The target is MraZ, a bacterial transcriptional regulator, here from Bacteroidota. Its site is a largely helical surface, bordered by loops and strands, where hydrophobic side chains lie among several arginines. The binder is a nanobody, numbered sequentially rather than by an antibody scheme. All structures and binding effects here are inferred by computation, not observed.

Target sequence: MAHFLGECECKLDTKGRMVLPASLKKQMPEVEREGLVINRGLESHLVIYPRKEWDRIMDELSKLNTFEKKTREFVRKFMRGATELSLDSANRVLIPKALLEYANIDAEVVLASQFNKIELWAKDVYDAQWDDEGDDFAALAEEVMGNLKRRGDE

Starting nanobody: QVQLVESGGGLVQPGGSLRLSCVASGFSLSDFGVVLIGWFRQAPGKEREGLSLIMASRGGYTSYSDSVKGRFTISRDNAKNTVYLQMNSLKPEDTAVYYCVAELNTDAADGEYWGQGTQVTVSS

Predicted structure:
Amino acid sequence: MAHFLGECECKLDTKGRMVLPASLKKQMPEVEREGLVINRGLESHLVIYPRKEWDRIMDELSKLNTFEKKTREFVRKFMRGATELSLDSANRVLIPKALLEYANIDAEVVLASQFNKIELWAKDVYDAQWDDEGDDFAALAEEVMGNLKRRGDE
Amino acid sequence: QVQLVESGGGLVQPGGSLRLSCVASGFSLSDFGVVLIGWFRQAPGKEREGLSLIMASRGGYTSYSDSVKGRFTISRDNAKNTVYLQMNSLKPEDTAVYYCVAELNTDAADGEYWGQGTQVTVSS
Repeated sequence: MAHFLGECECKLDTKGRMVLPASLKKQMPEVEREGLVINRGLESHLVIYPRKEWDRIMDELSKLNTFEKKTREFVRKFMRGATELSLDSANRVLIPKALLEYANIDAEVVLASQFNKIELWAKDVYDAQWDDEGDDFAALAEEVMGNLKRRGDE
Repeated sequence: QVQLVESGGGLVQPGGSLRLSCVASGFSLSDFGVVLIGWFRQAPGKEREGLSLIMASRGGYTSYSDSVKGRFTISRDNAKNTVYLQMNSLKPEDTAVYYCVAELNTDAADGEYWGQGTQVTVSS
């Protein structure tokens, strides 16, 4: 399983296109052939998946009992606005306007690696998370890391 | 407007076969935004029962309820924008109104769309 590393600052042009950073592109050797999927995150951000990772998630969702209405509603909401991205000849992807509006993105973004996916944030929103009310993240991290050690290894 | 129109129902004897069609309009079955599409039925006095669904991934994962698995086959023809349900070895308990259903990911409102249904009656 690939685990993405690093953060990149990028800019969108007036059409909503963004050059895929070379540091991320080389971590995705099949991206030109297979493409990417972009989706809404759970917070005020977007998530970019390599197509293989998206397909894996869809396979897991297909194991749910989709004959139940609540399950179909969950899958639809999870997929809401999900869009295929393809690199153009300049290694750019076009991000749909509705998704940019969801994440409050104007021109400046941060691409932040998160395991098998990449988060895309408005830069000012991203920077504010580390400044907001001091130590909320530190307290959360201590709680989460404590739980991981109690459940087993490391 | 999104519409789903079923056809191919009718009267058939036990052990017989029918092929249902669902023609979609207002969207393309090949659109990435199609979350799932498939078939439900409702017998008189019963709740709607799911039969078969196609998940809108590149893999096109299909699921079947236990009551129809092995007898019913879902398929689609993207060029005709049509989903099919081939029903074999029909039994009297298969008598119901059959509905086509689609879930779409781009609708701001409830993204679940249903056809008006087609009657299937299995009796001698």

At the start, CDR1 rests F32 against the target's V37, W54 and A82 to E84. CDR2 follows the target from R51 to F67, and CDR3 faces the stretch from R72 to A82. Each mutant is made from the current lead, initially this design, and compared with it.

Computed for M55F with E103N: tighter binding to the target. In CDR2, M55 touches the target's L61 and S62; the phenylalanine keeps both and also reaches M58 and V75. In CDR3, E103 gives up salt bridges to the target's R72 and R76, which the asparagine only grazes. Fuller packing of a hydrophobic patch plausibly outweighs the lost charge pairs, though the two effects are not separated. This mutant becomes the current lead.

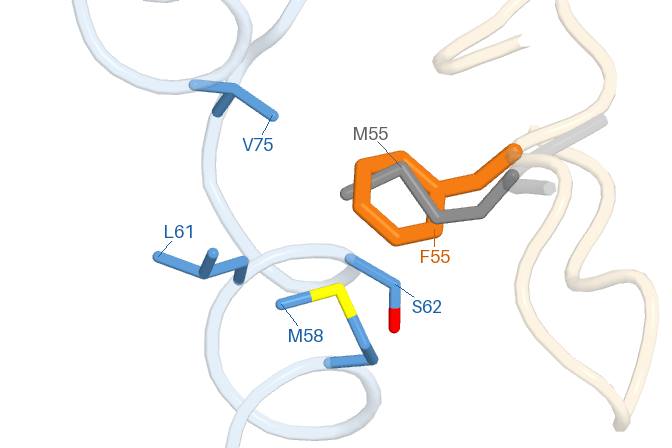
M55F beside target M58, L61, S62 and V75, with the old side chain gray, the new one orange and target residues blue. These views use one predicted model apiece and draw its polar contacts as dashes; the text goes by what most predictions agree on, which may be fewer bonds.

Entry for R58L with L104D. Predicted outcome: loss of affinity. R58 in CDR2 lies close to the like charge of target R51 but forms a salt bridge with D55. Leucine lies against R51 and W54 and cannot make that bridge. CDR3 position 104 only brushes target R76 with either side chain. The missing bridge may be the cost, or the aspartate may unsettle its own loop.

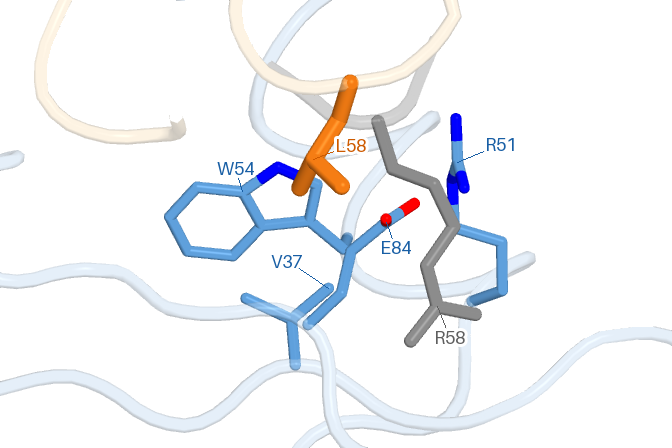
R58L near target V37, R51, W54 and E84, with the old binder laid onto the new pose.

As I read the prediction, D107T with E112K is a large loss for binding. Both acids belong to CDR3, where D107 pairs with the target's R40 and R80, and E112 with R72. The mutant cannot be placed reliably on the target, so its contacts are unknown. Removing two negative charges and adding a positive one probably suits this arginine-rich surface poorly.

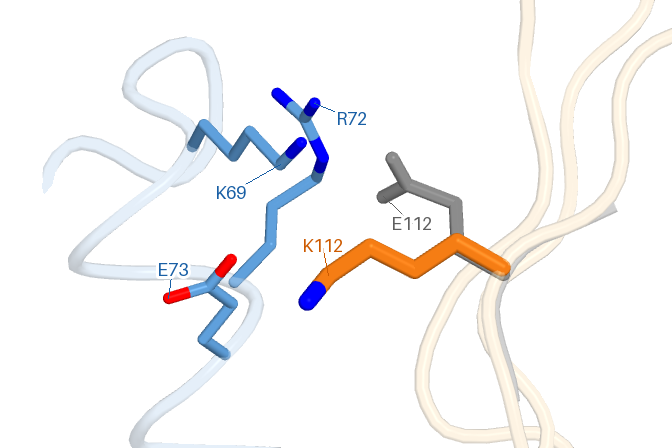
E112K near target K69, R72 and E73, with the mutant laid onto the earlier design's pose.

Computed for L53H with T106G: weaker binding. L53 in CDR2 sits against the target's loop residues T66 and F67. Histidine keeps both contacts and adds a hydrogen bond to T66, while glycine in CDR3 loses a faint contact with target R80. Elsewhere, the salt bridges from R58 to target D55 and from D107 to target R80 disappear. A polar ring beside F67, or a more flexible CDR3, could be responsible.

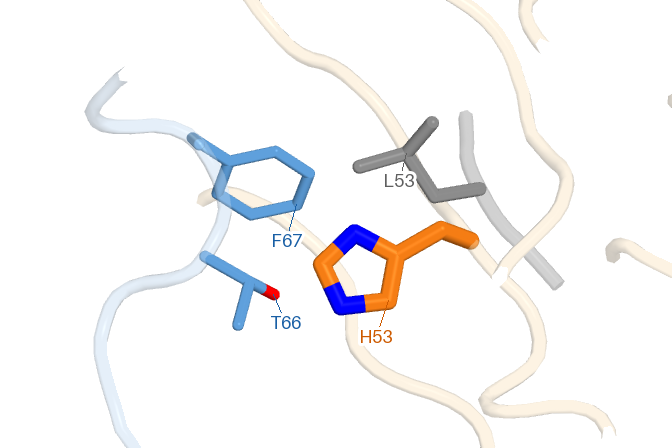
L53H beside target T66 and F67.

Entry for N105E with A109Q, both in CDR3. Predicted outcome: lower affinity. N105 hydrogen-bonds to the backbone of target M79 and A82, and its own backbone bonds to that of G81. Glutamate exchanges these bonds for a salt bridge with target R76, and D107 loses its bridge to R80. Position 109 has no lasting contact before or after. The new charge pair apparently fails to repay what is lost along the target loop.

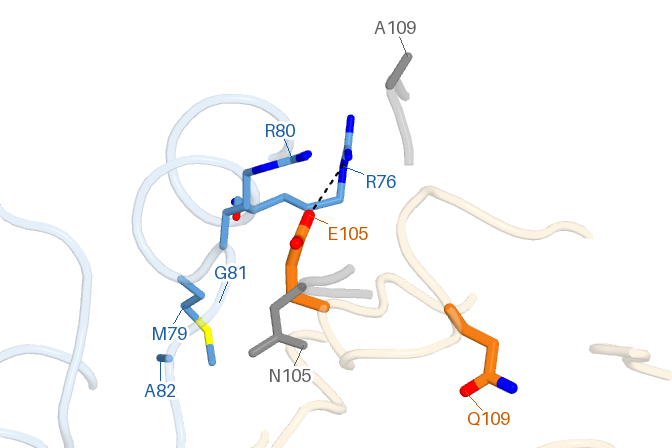
N105E and A109Q, with target R76, M79, R80, G81 and A82.

To my eye, N105W with D107Y is a non-event for modelled binding. Tryptophan lies along the target's M79 to A82 without the asparagine's hydrogen bonds. Tyrosine gives up the salt bridges to target R40 and R80 and finds no steady partner. The broad indole surface may compensate for those polar losses. The current lead stays.

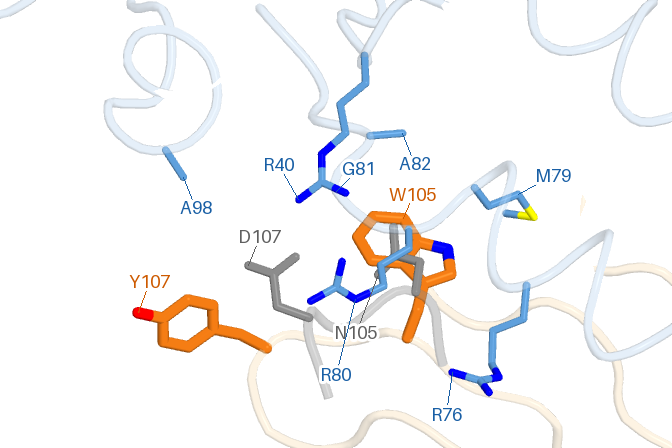
N105W and D107Y, with target R40, R76, M79 to A82 and A98.

Computed for N105S with D107E: tighter binding. Serine keeps the main-chain bond to target G81 and hydrogen-bonds to the backbone of R76, M79 and R80, where asparagine reached M79 and A82. E107 lacks the aspartate's bridges to target R40 and R80 in this pose and just skims A98. A shorter side chain at 105 may nestle closer to the end of the target helix, but the gain belongs to the pair. Both mutations carry forward.

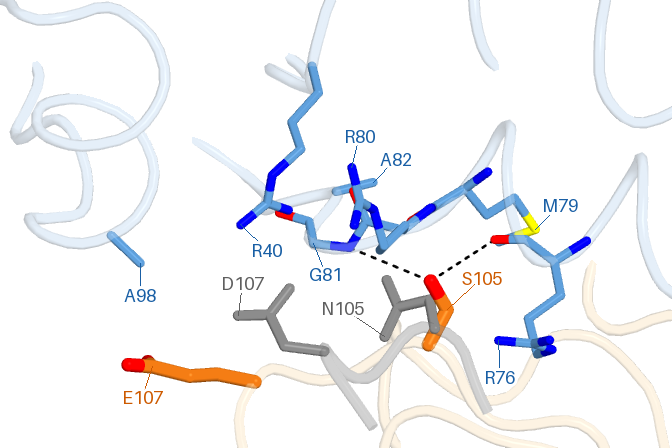
N105S and D107E, with target R40, R76, M79 to A82 and A98.

Entry for F32I with Y61H. Predicted outcome: essentially no change in affinity. In CDR1, isoleucine covers the same target residues as phenylalanine (V37, W54, A82, T83 and E84) and adds R51. In CDR2, histidine touches target S62 just as tyrosine does. Neither contact seems to demand a particular shape, and neither mutation is kept.

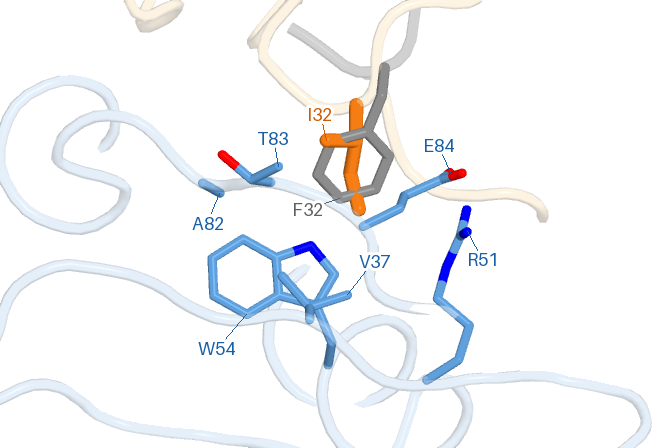
F32I among target V37, R51, W54, A82, T83 and E84.

The way I see it, N103D with S105Q makes little difference to predicted binding. N103 leans on target R76; aspartate turns this into a salt bridge and also touches R72. Glutamine contacts target R76 and R80 but loses the serine's hydrogen bonds. The binder's D110 meanwhile loses its own bridge to R76, so one acid may simply be replacing another. The current lead is unchanged.

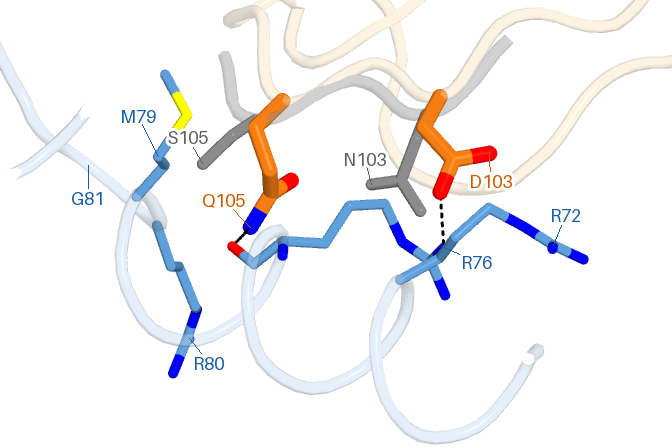
S105Q and N103D, with target R72, R76, M79, R80 and G81.

Computed for F32D with R58Y: roughly unaltered binding. Aspartate abandons the whole patch that F32 covers around target V37 and W54. Tyrosine trades R58's salt bridge to target D55 for a hydrogen bond to that residue's backbone, contacts M58 and D59, and removes the like charge near R51. Elsewhere, F55 loses target M58 and S105 loses M79, while E112 gains packing against R72. The contacts do not readily explain why so many losses cost so little. Neither mutation carries forward.

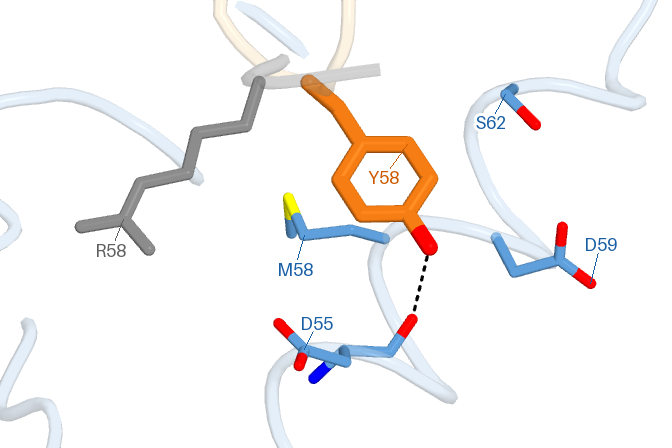
R58Y near target D55, M58, D59 and S62, with the old binder laid onto the new pose.

Entry for L53M with N103D. Predicted outcome: about the same affinity. Methionine retains the leucine's contact with target F67 but not T66, and aspartate again bridges to R76. Framework F40 loses contact with target F67, and S105 loses its main-chain bond to G81. The added charge pair may be offsetting a looser fit. The current lead stands.

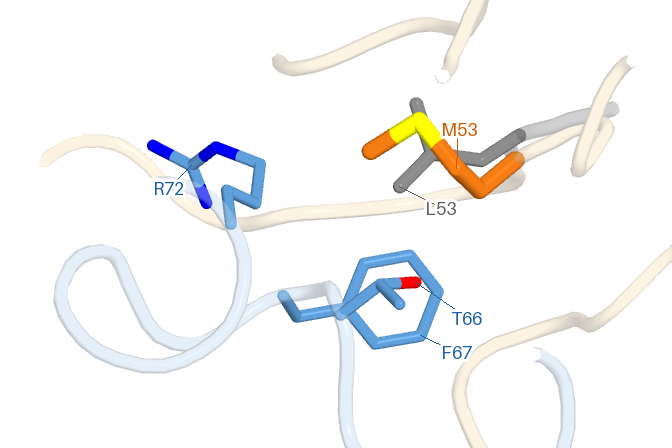
L53M beside target T66, F67 and R72.

I read L36W with F55Y as a large loss for predicted binding. In the current lead, L36 of CDR1 fits against target T66 and R72, and F55 against M58, L61, S62 and V75. No dependable pose emerges for the mutant. Tryptophan may be too bulky, or the tyrosine hydroxyl may be unwelcome among hydrophobic neighbours, and this pair cannot distinguish the two.

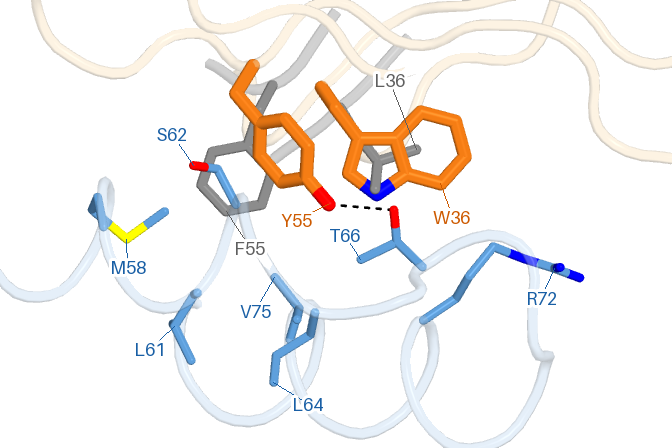
F55Y and L36W, with target M58, L61, S62, L64, T66, R72 and V75.

Computed for S105H with E112Q: much weaker binding. The mutations replace the serine that bonds to the target backbone and the acid that pairs with target R72, and the resulting placement is too uncertain to read. Since position 105 has accepted tryptophan and glutamine in other pairs, bulk alone is an unconvincing cause. I suspect the lost charge at 112, a feature shared with the E112K mutant, though neither tests it alone.

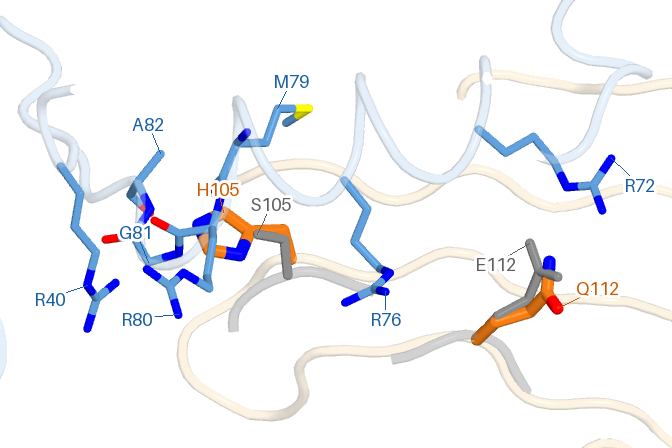
S105H and E112Q near target R40, R72, R76 and M79 to A82, with the mutant laid onto the earlier design's pose.

Entry for Y61R with S105A. Predicted outcome: gain of affinity. Arginine at 61 touches target S62, as tyrosine does. Alanine sheds the serine's side-chain hydrogen bonds but still sits against target R76 and M79 and keeps the main-chain bond to G81. No new contact accounts for the gain; perhaps a methyl group fills this spot without the cost of stripping water from a hydroxyl. This mutant becomes the current lead.

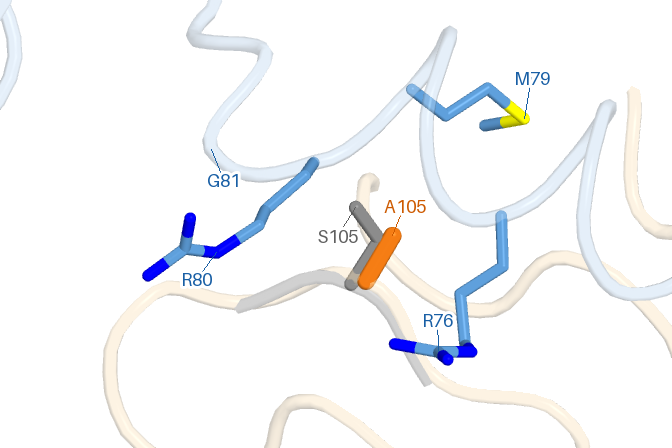
S105A beside target R76, M79, R80 and G81.

As I see the prediction, R61Y with N103D is a non-event for binding. The restored tyrosine touches target S62 like the arginine. N103, which here hydrogen-bonds to the backbone of target R72 and rests on R76, gives way to an aspartate that touches R72 and bridges to R76. Unless the two mutations cancel, position 61 matters little, which points to S105A as the likelier source of the preceding gain. The current lead is retained.

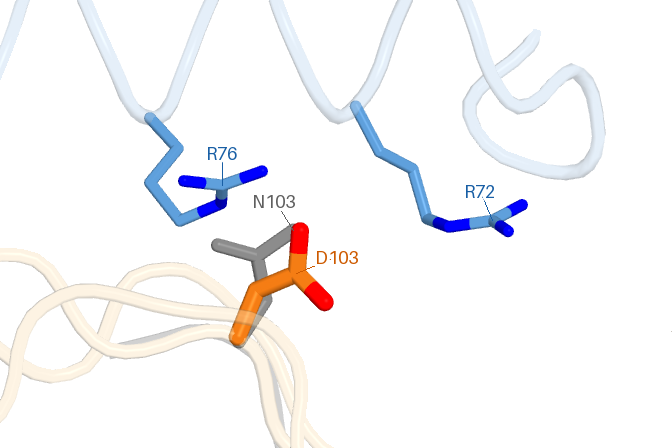
N103D beside target R72 and R76.

The best design overall carries M55F, Y61R, E103N, N105A and D107E. It is predicted to bind far better than the start, with moderate confidence in the modelled interface.

Final nanobody: QVQLVESGGGLVQPGGSLRLSCVASGFSLSDFGVVLIGWFRQAPGKEREGLSLIFASRGGRTSYSDSVKGRFTISRDNAKNTVYLQMNSLKPEDTAVYYCVANLATEAADGEYWGQGTQVTVSS

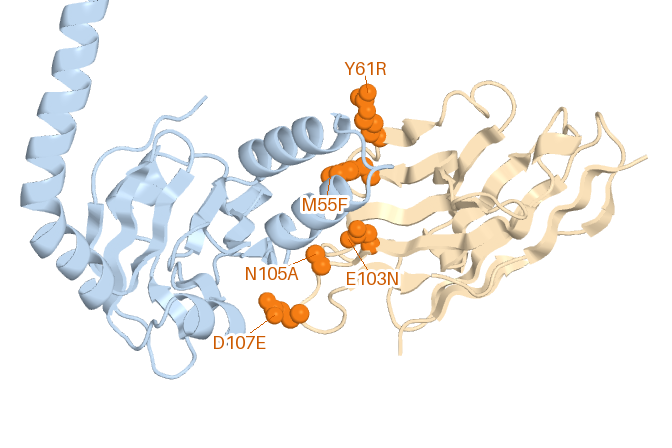
The whole final complex, with the target pale blue, the binder pale orange and side chains that differ from the start as orange spheres.

For this target, the predictions favor hydrophobic packing alongside an acidic CDR3, although the paired mutations leave each single-position preference an inference. The packing comes from phenylalanine at binder position 55 against target M58, L61 and V75, from V35 against V75 and M79, and from L36, F40 and L53 around the target's T66 and F67. In CDR3, E112 pairs with target R72, D110 with R76 and R80, and, in the final pose, E107 with R40. At 105, the favored designs have a small residue, alanine or serine, whose backbone bonds to target G81.

Binder positions 32 and 61 appear permissive, and 103 does not seem to need a charge. The predictions lean against leucine at 58, histidine at 53 and glutamate at 105, at least with their partner mutations. They weigh most heavily against mutants that remove the acid at 112 or enlarge both L36 and F55.